A binder for this site on a GRAM domain-containing protein from Bacillales faced a mixed chemical problem. The strands displayed aromatic rings and methionines among charged side chains, with a polar loop alongside. Covering such a surface means burying nonpolar atoms while compensating polar groups for the water they lose.

Target sequence: MTWLAAQPYYKVQREVSGLEQKTVVHDRTMYLYPDKIATERRQFPIGDVFDMSYRKMGGEGGMLYFHTKQGVYSYMVKDDPRNFIGAFKELVAGK

Starting antibody Fv: VH: EVQLVESGGGLVQPGRSLRLSCTASGFDSDFYIYDWVRQAPGKGLEWVAEIIVGRYRTHTEYAESVKGRFTISRDDSKSIVYLQMNSLRTEDTALYYCTRPTYEFIPFEEPKKKVVWGKGTTVTVSS VL: DIQMTQSPSSVSASVGDRVTITCRASQSIDDNLNWYQQKPGKAPKLLIYKASTLASGVPSRFSGSGSGTDFTLTISSLQPEDFASYFCQQTYSKVNTFGGGTKVEME

All structures and binding changes were computed, and none was checked by experiment. Binder residues carry HC (heavy chain) or LC (light chain), numbered sequentially along each chain; all other residues are the target's. Each variant was made from and compared with the baseline, the best design so far.

The first variant combined HC Tyr103Phe and HC Phe108Asn in CDR-H3. The tyrosine had rested on Gly71 and Val72, the phenylalanine on Met57, Met63 and Met76. Predicted affinity was lower. HC Phe103 kept the same partners, but HC Asn108 held none, so losing nonpolar cover over the methionines was the likelier cause.

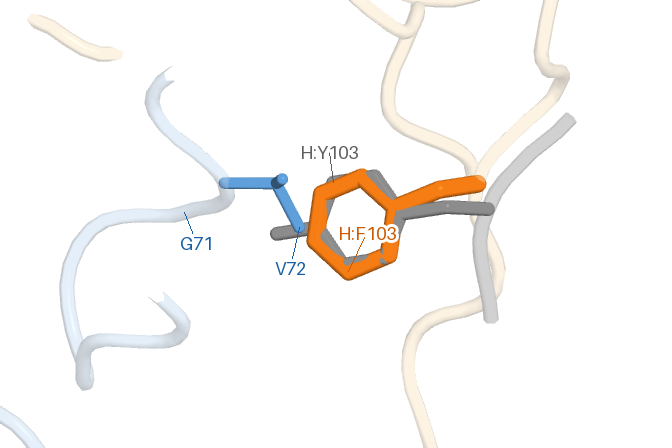
HC Tyr103Phe beside target Gly71 and Val72, with the old side chain gray, the new one orange and target residues blue. Dashes in these pictures mark polar contacts in a single prediction; the description keeps to bonds found in a majority of the models.

HC Glu50Tyr replaced a CDR-H2 glutamate that formed a salt bridge with Lys69. Predicted affinity hardly moved. The tyrosine still lay against the lysine, and that packing may have offset the missing charge pair.

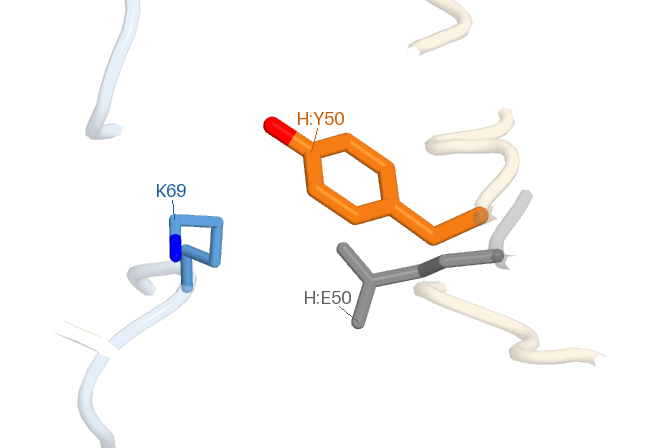
HC Glu50Tyr beside target Lys69.

HC Phe108Leu changed the ring covering the methionines, while HC Glu110Gln changed a residue that grazed Val72, Tyr73 and Ser74. Predicted affinity was similar. Leucine retained Met57 and Met76, and glutamine hydrogen-bonded to Ser74. An aliphatic side chain apparently could serve the methionine patch, although the mutations may have offset each other.

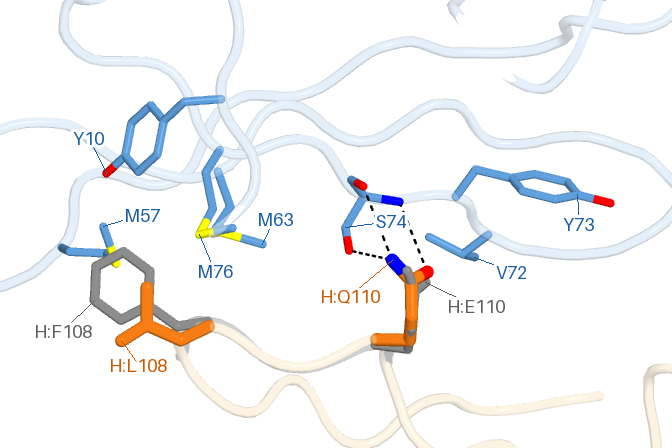
HC Phe108Leu and HC Glu110Gln with target Met57, Met63, Ser74 and Met76.

HC Glu109Tyr and HC Glu110Thr removed CDR-H3 charges that only brushed the strand around Ser74. The pair left predicted affinity about level. Neither replacement engaged the target firmly, suggesting peripheral positions.

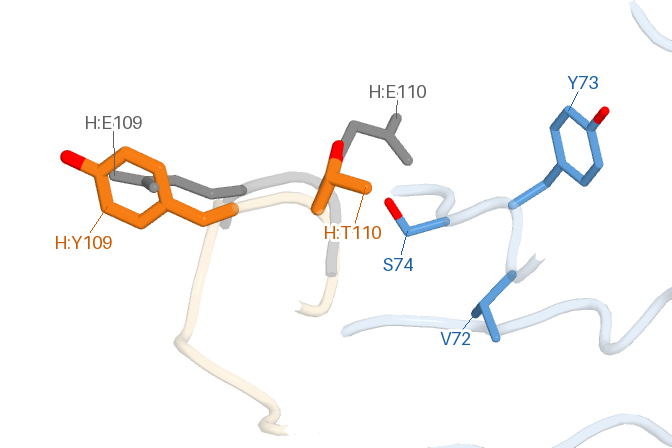
HC Glu109Tyr and HC Glu110Thr near target Val72, Tyr73 and Ser74.

In CDR-H2, HC Arg57Gln shortened a side chain that touched Val92 and hydrogen-bonded to the backbone of Ile46 and Val49. Predicted affinity was essentially unchanged. Glutamine only skimmed this region, so the arginine's bonds perhaps brought little net benefit.

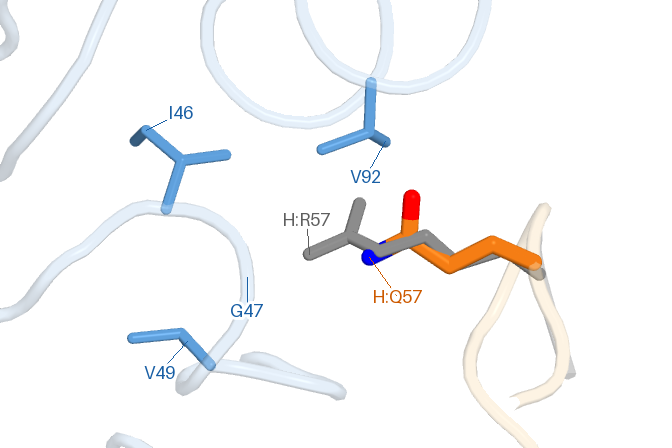
HC Arg57Gln with target Ile46, Gly47, Val49 and Val92.

Nearby, HC Arg55His replaced a salt-bridge partner of Asp51. Predicted affinity stayed comparable. Histidine kept the packing without the bridge, consistent with exposed ion pairs often barely repaying their desolvation.

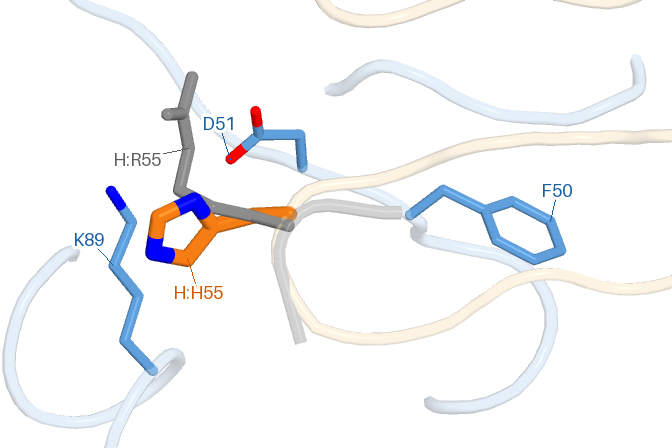
HC Arg55His with target Phe50, Asp51 and Lys89.

LC Thr91Tyr enlarged a CDR-L3 residue whose backbone hydrogen-bonded to Gln70. Predicted affinity was higher, and this variant replaced the start as the baseline. Tyrosine packed against Gln70, while HC Phe31 took over from HC Tyr32 on Phe50 and His67. Both the added surface and this rearrangement may have helped.

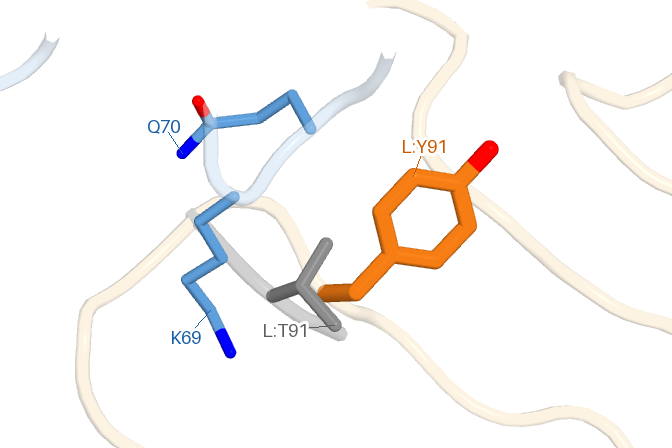
LC Thr91Tyr beside target Lys69 and Gln70.

HC Tyr56Gly deleted a CDR-H2 ring that lay against Asp51, Phe88, Lys89 and Val92. Predicted affinity held steady. Glycine made no lasting contact, and HC Arg55 now approached the like-charged Lys89. The contacts did not explain this tolerance.

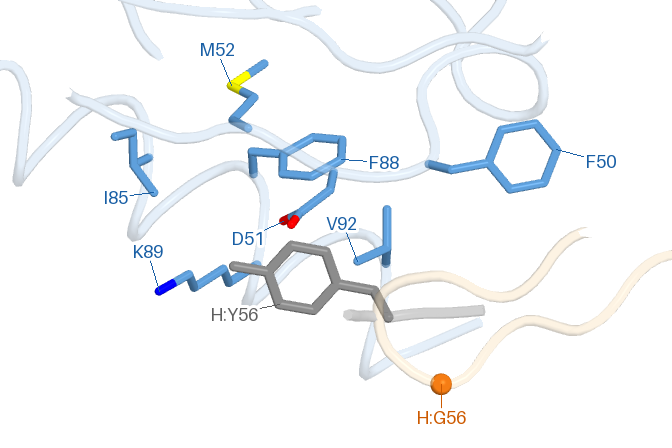
HC Tyr56Gly with target Asp51, Phe88, Lys89 and Val92.

HC Pro111Trp came with LC Ser93Tyr. The CDR-H3 proline had sat on Tyr65 and Val72, whereas the serine scarcely reached Lys69. Predicted affinity was far lower. Tryptophan kept only Val72, HC Phe108 lost Met63, and the new tyrosine remained marginal. The bulky indole may have distorted CDR-H3, though neither mutation was tested alone.

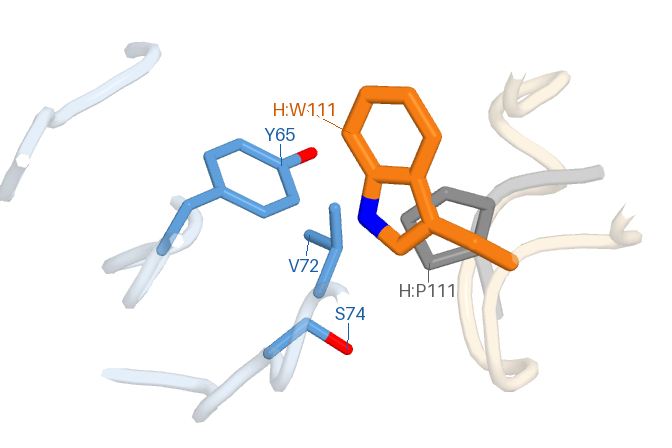
HC Pro111Trp with target Tyr65, Val72 and Ser74.

HC Phe105Glu and LC Asn96Trp replaced a CDR-H3 ring contacting target Arg55, Tyr65 and His67, and a CDR-L3 amide hydrogen-bonded to Lys69. This variant had much lower predicted affinity. Glutamate formed a salt bridge with target Arg55 and stayed on Tyr65, but tryptophan hardly met Lys69, and neighboring LC contacts with Gln70 disappeared. Partial burial of a charge, disruption at the polar loop, or both could have been responsible.

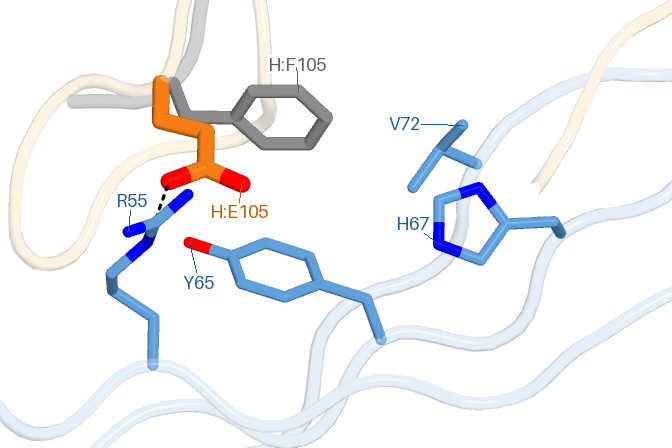
HC Phe105Glu with target Arg55, Tyr65, His67 and Val72.

HC Phe105Leu changed that same ring, accompanied by HC Arg57Gln, where arginine had bonded to the backbone of Ile46, Gly47 and Val49. Higher predicted affinity made this pair the new baseline. Leucine settled on Tyr65 and Val72; glutamine bonded to the backbone of Ile46 and Val49 and touched Gly47, Phe50 and Val92. Glutamine alone had been neutral on an earlier baseline, so a better leucine fit was plausible, but so was a joint effect.

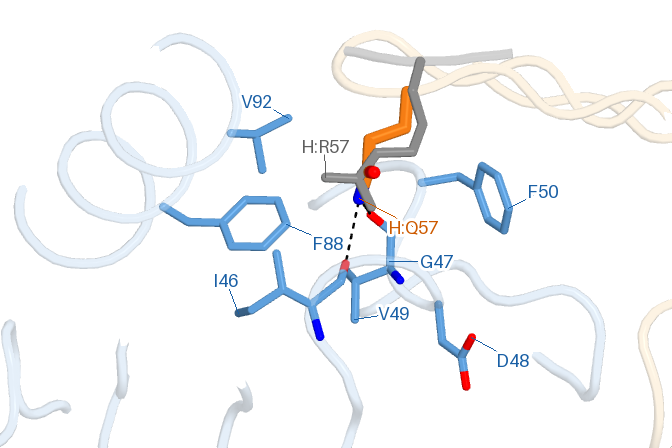
HC Arg57Gln with target Ile46, Gly47, Val49, Phe50 and Val92.

HC Asp30Leu altered a CDR-H1 residue at the fringe of Asp51, and LC Tyr92Trp one whose backbone bonded to Gln70. Predicted affinity showed no clear change. Both contacts persisted, probably because neither relied much on the side chain.

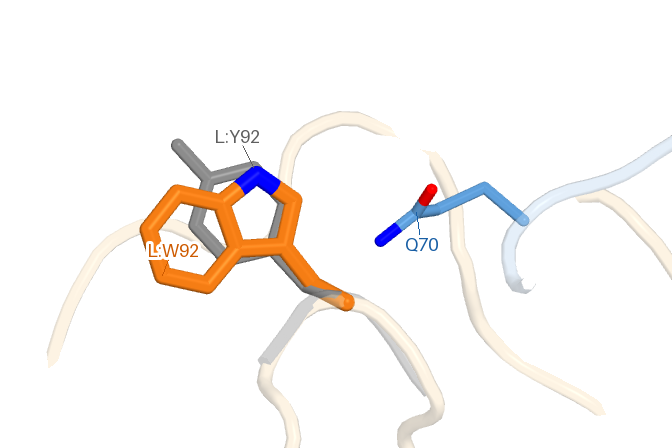
LC Tyr92Trp beside target Gln70.

HC Asp28Thr replaced a CDR-H1 aspartate that had paired with target Arg55 at the start but had no stable partner in this baseline. Predicted affinity was about the same. Threonine also stayed clear of the target, presumably leaving little to gain or lose.

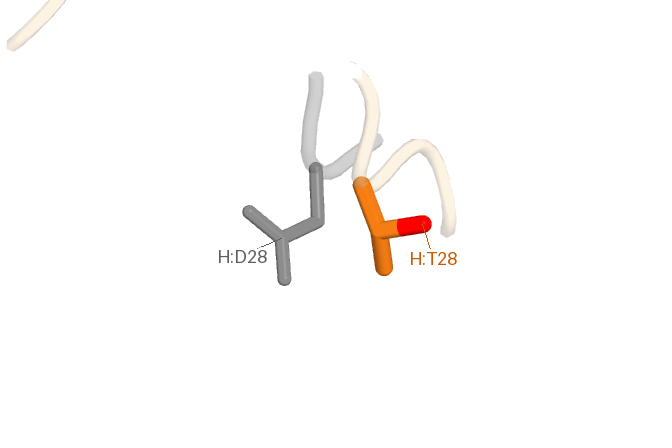
HC Asp28Thr, with no target residue close enough to draw.

HC Pro111Arg put a long, charged side chain where proline rested on Val72. The result was lower predicted affinity. Arginine found no stable partner, and HC Tyr103 lost Gly71 and Val72, suggesting that a compact residue here helped seat the loop.

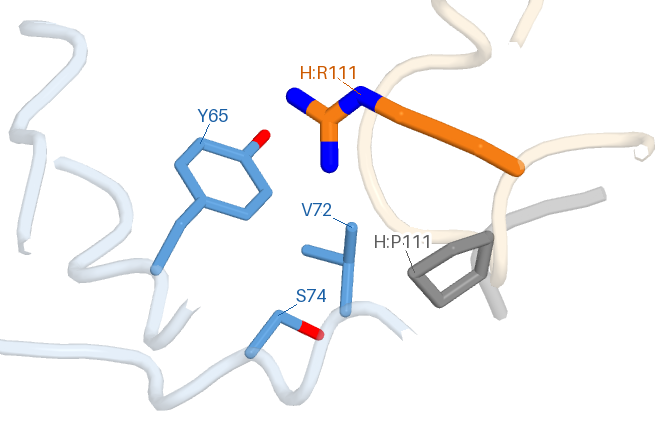
HC Pro111Arg with target Tyr65, Val72 and Ser74.

HC Pro107Leu and HC Pro111Thr exchanged CDR-H3 prolines, the former touching target Arg55 and Met57, the latter Val72. Predicted affinity remained near the baseline. Leucine's backbone bonded to target Arg55, and threonine kept Val72. Modest size therefore seemed more important at HC position 111 than the proline ring itself.

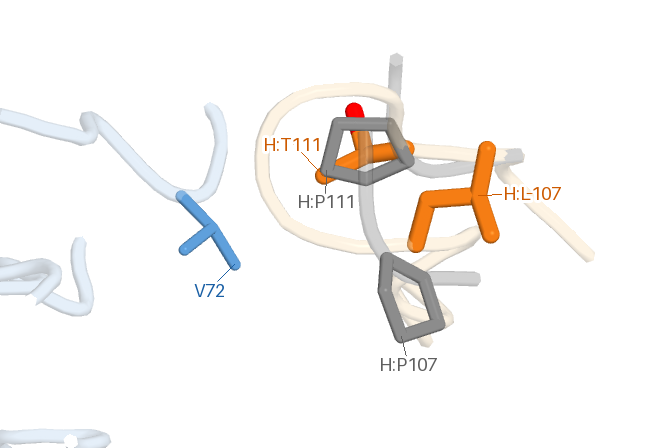
HC Pro107Leu and HC Pro111Thr with target Val72, the old binder overlaid on the new pose.

HC Glu50Lys reversed the charge paired with Lys69, while LC Tyr92Arg changed a backbone partner of Gln70. Predicted affinity came out lower. The Gln70 bond survived, but the Lys69 salt bridge vanished, as did hydrogen bonds from HC Arg55 to the target strand. Since neutral tyrosine had been tolerated at HC position 50, repulsion between lysines was a reasonable explanation, though the LC mutation could have contributed.

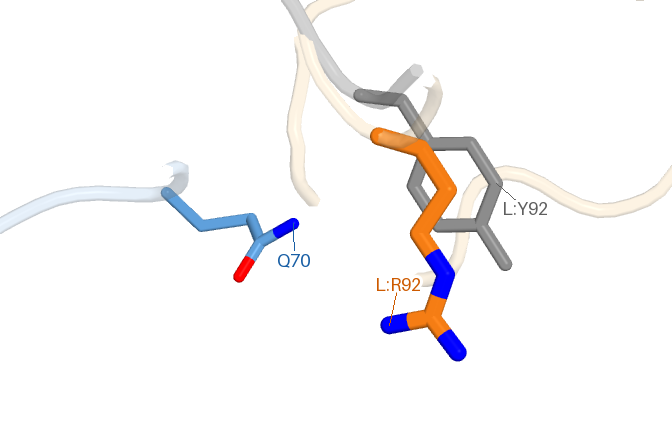
LC Tyr92Arg beside target Gln70.

HC Asp28Thr was paired with HC Pro101Ile in CDR-H3; neither original residue contacted the target consistently. Predicted affinity was higher, and both mutations entered the baseline. Neither replacement held the target either, but HC Phe31 gained Thr68 and HC Gln57 gained a backbone-to-backbone hydrogen bond with Phe50. Because threonine alone had been neutral, isoleucine was the likely driver, perhaps acting indirectly through loop shape.

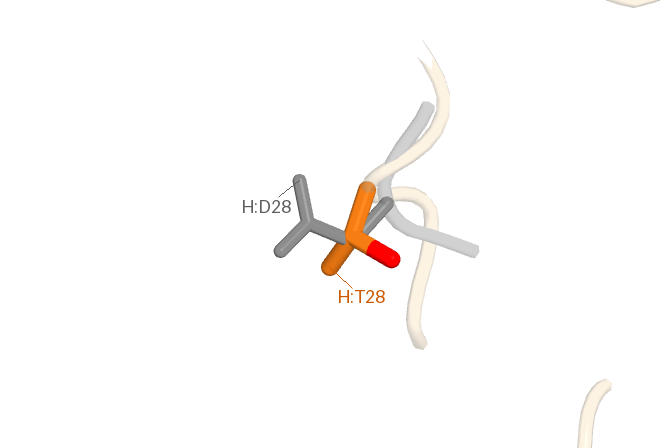
HC Asp28Thr, with no target residue within drawing range.

This last variant was the best overall, with far higher predicted affinity than the start. It carried LC Thr91Tyr and the HC mutations Asp28Thr, Arg57Gln, Pro101Ile and Phe105Leu.

Final sequence: VH: EVQLVESGGGLVQPGRSLRLSCTASGFTSDFYIYDWVRQAPGKGLEWVAEIIVGRYQTHTEYAESVKGRFTISRDDSKSIVYLQMNSLRTEDTALYYCTRITYELIPFEEPKKKVVWGKGTTVTVSS VL: DIQMTQSPSSVSASVGDRVTITCRASQSIDDNLNWYQQKPGKAPKLLIYKASTLASGVPSRFSGSGSGTDFTLTISSLQPEDFASYFCQQYYSKVNTFGGGTKVEME

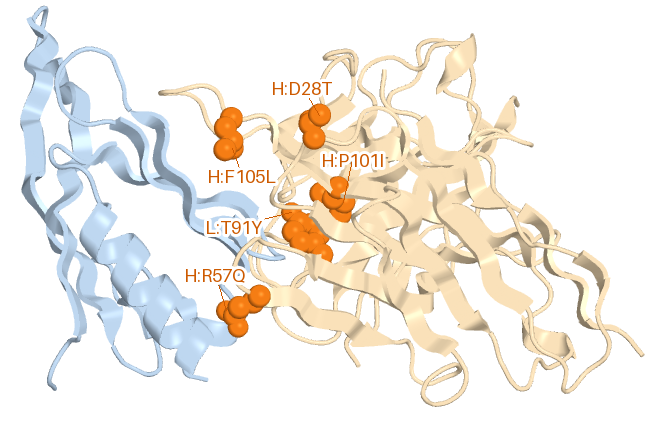
The final complex, with the target pale blue, the binder pale orange and side chains differing from the start as orange spheres.

Taken together, the predictions favored nonpolar CDR-H3 side chains over the strands: HC Leu105 on Tyr65 and Val72, phenylalanine or leucine at HC position 108 on the methionines, and a compact proline or threonine at HC position 111. HC Ile101 appeared to support these indirectly. At the polar loop, they favored HC Glu50 or a neutral tyrosine beside Lys69, HC-adjacent LC Asn96 hydrogen-bonding to that lysine, and aromatic LC Tyr91 against Gln70. HC Phe31, HC Ile52 and HC Gln57 covered target Phe50, with the glutamine also satisfying nearby backbone groups.

The predictions disfavored arginine at HC position 111. With less certainty, because the mutations came in pairs, they also argued against tryptophan there or at LC position 96, polar or charged replacements at HC positions 105 and 108, and a positive charge facing Lys69.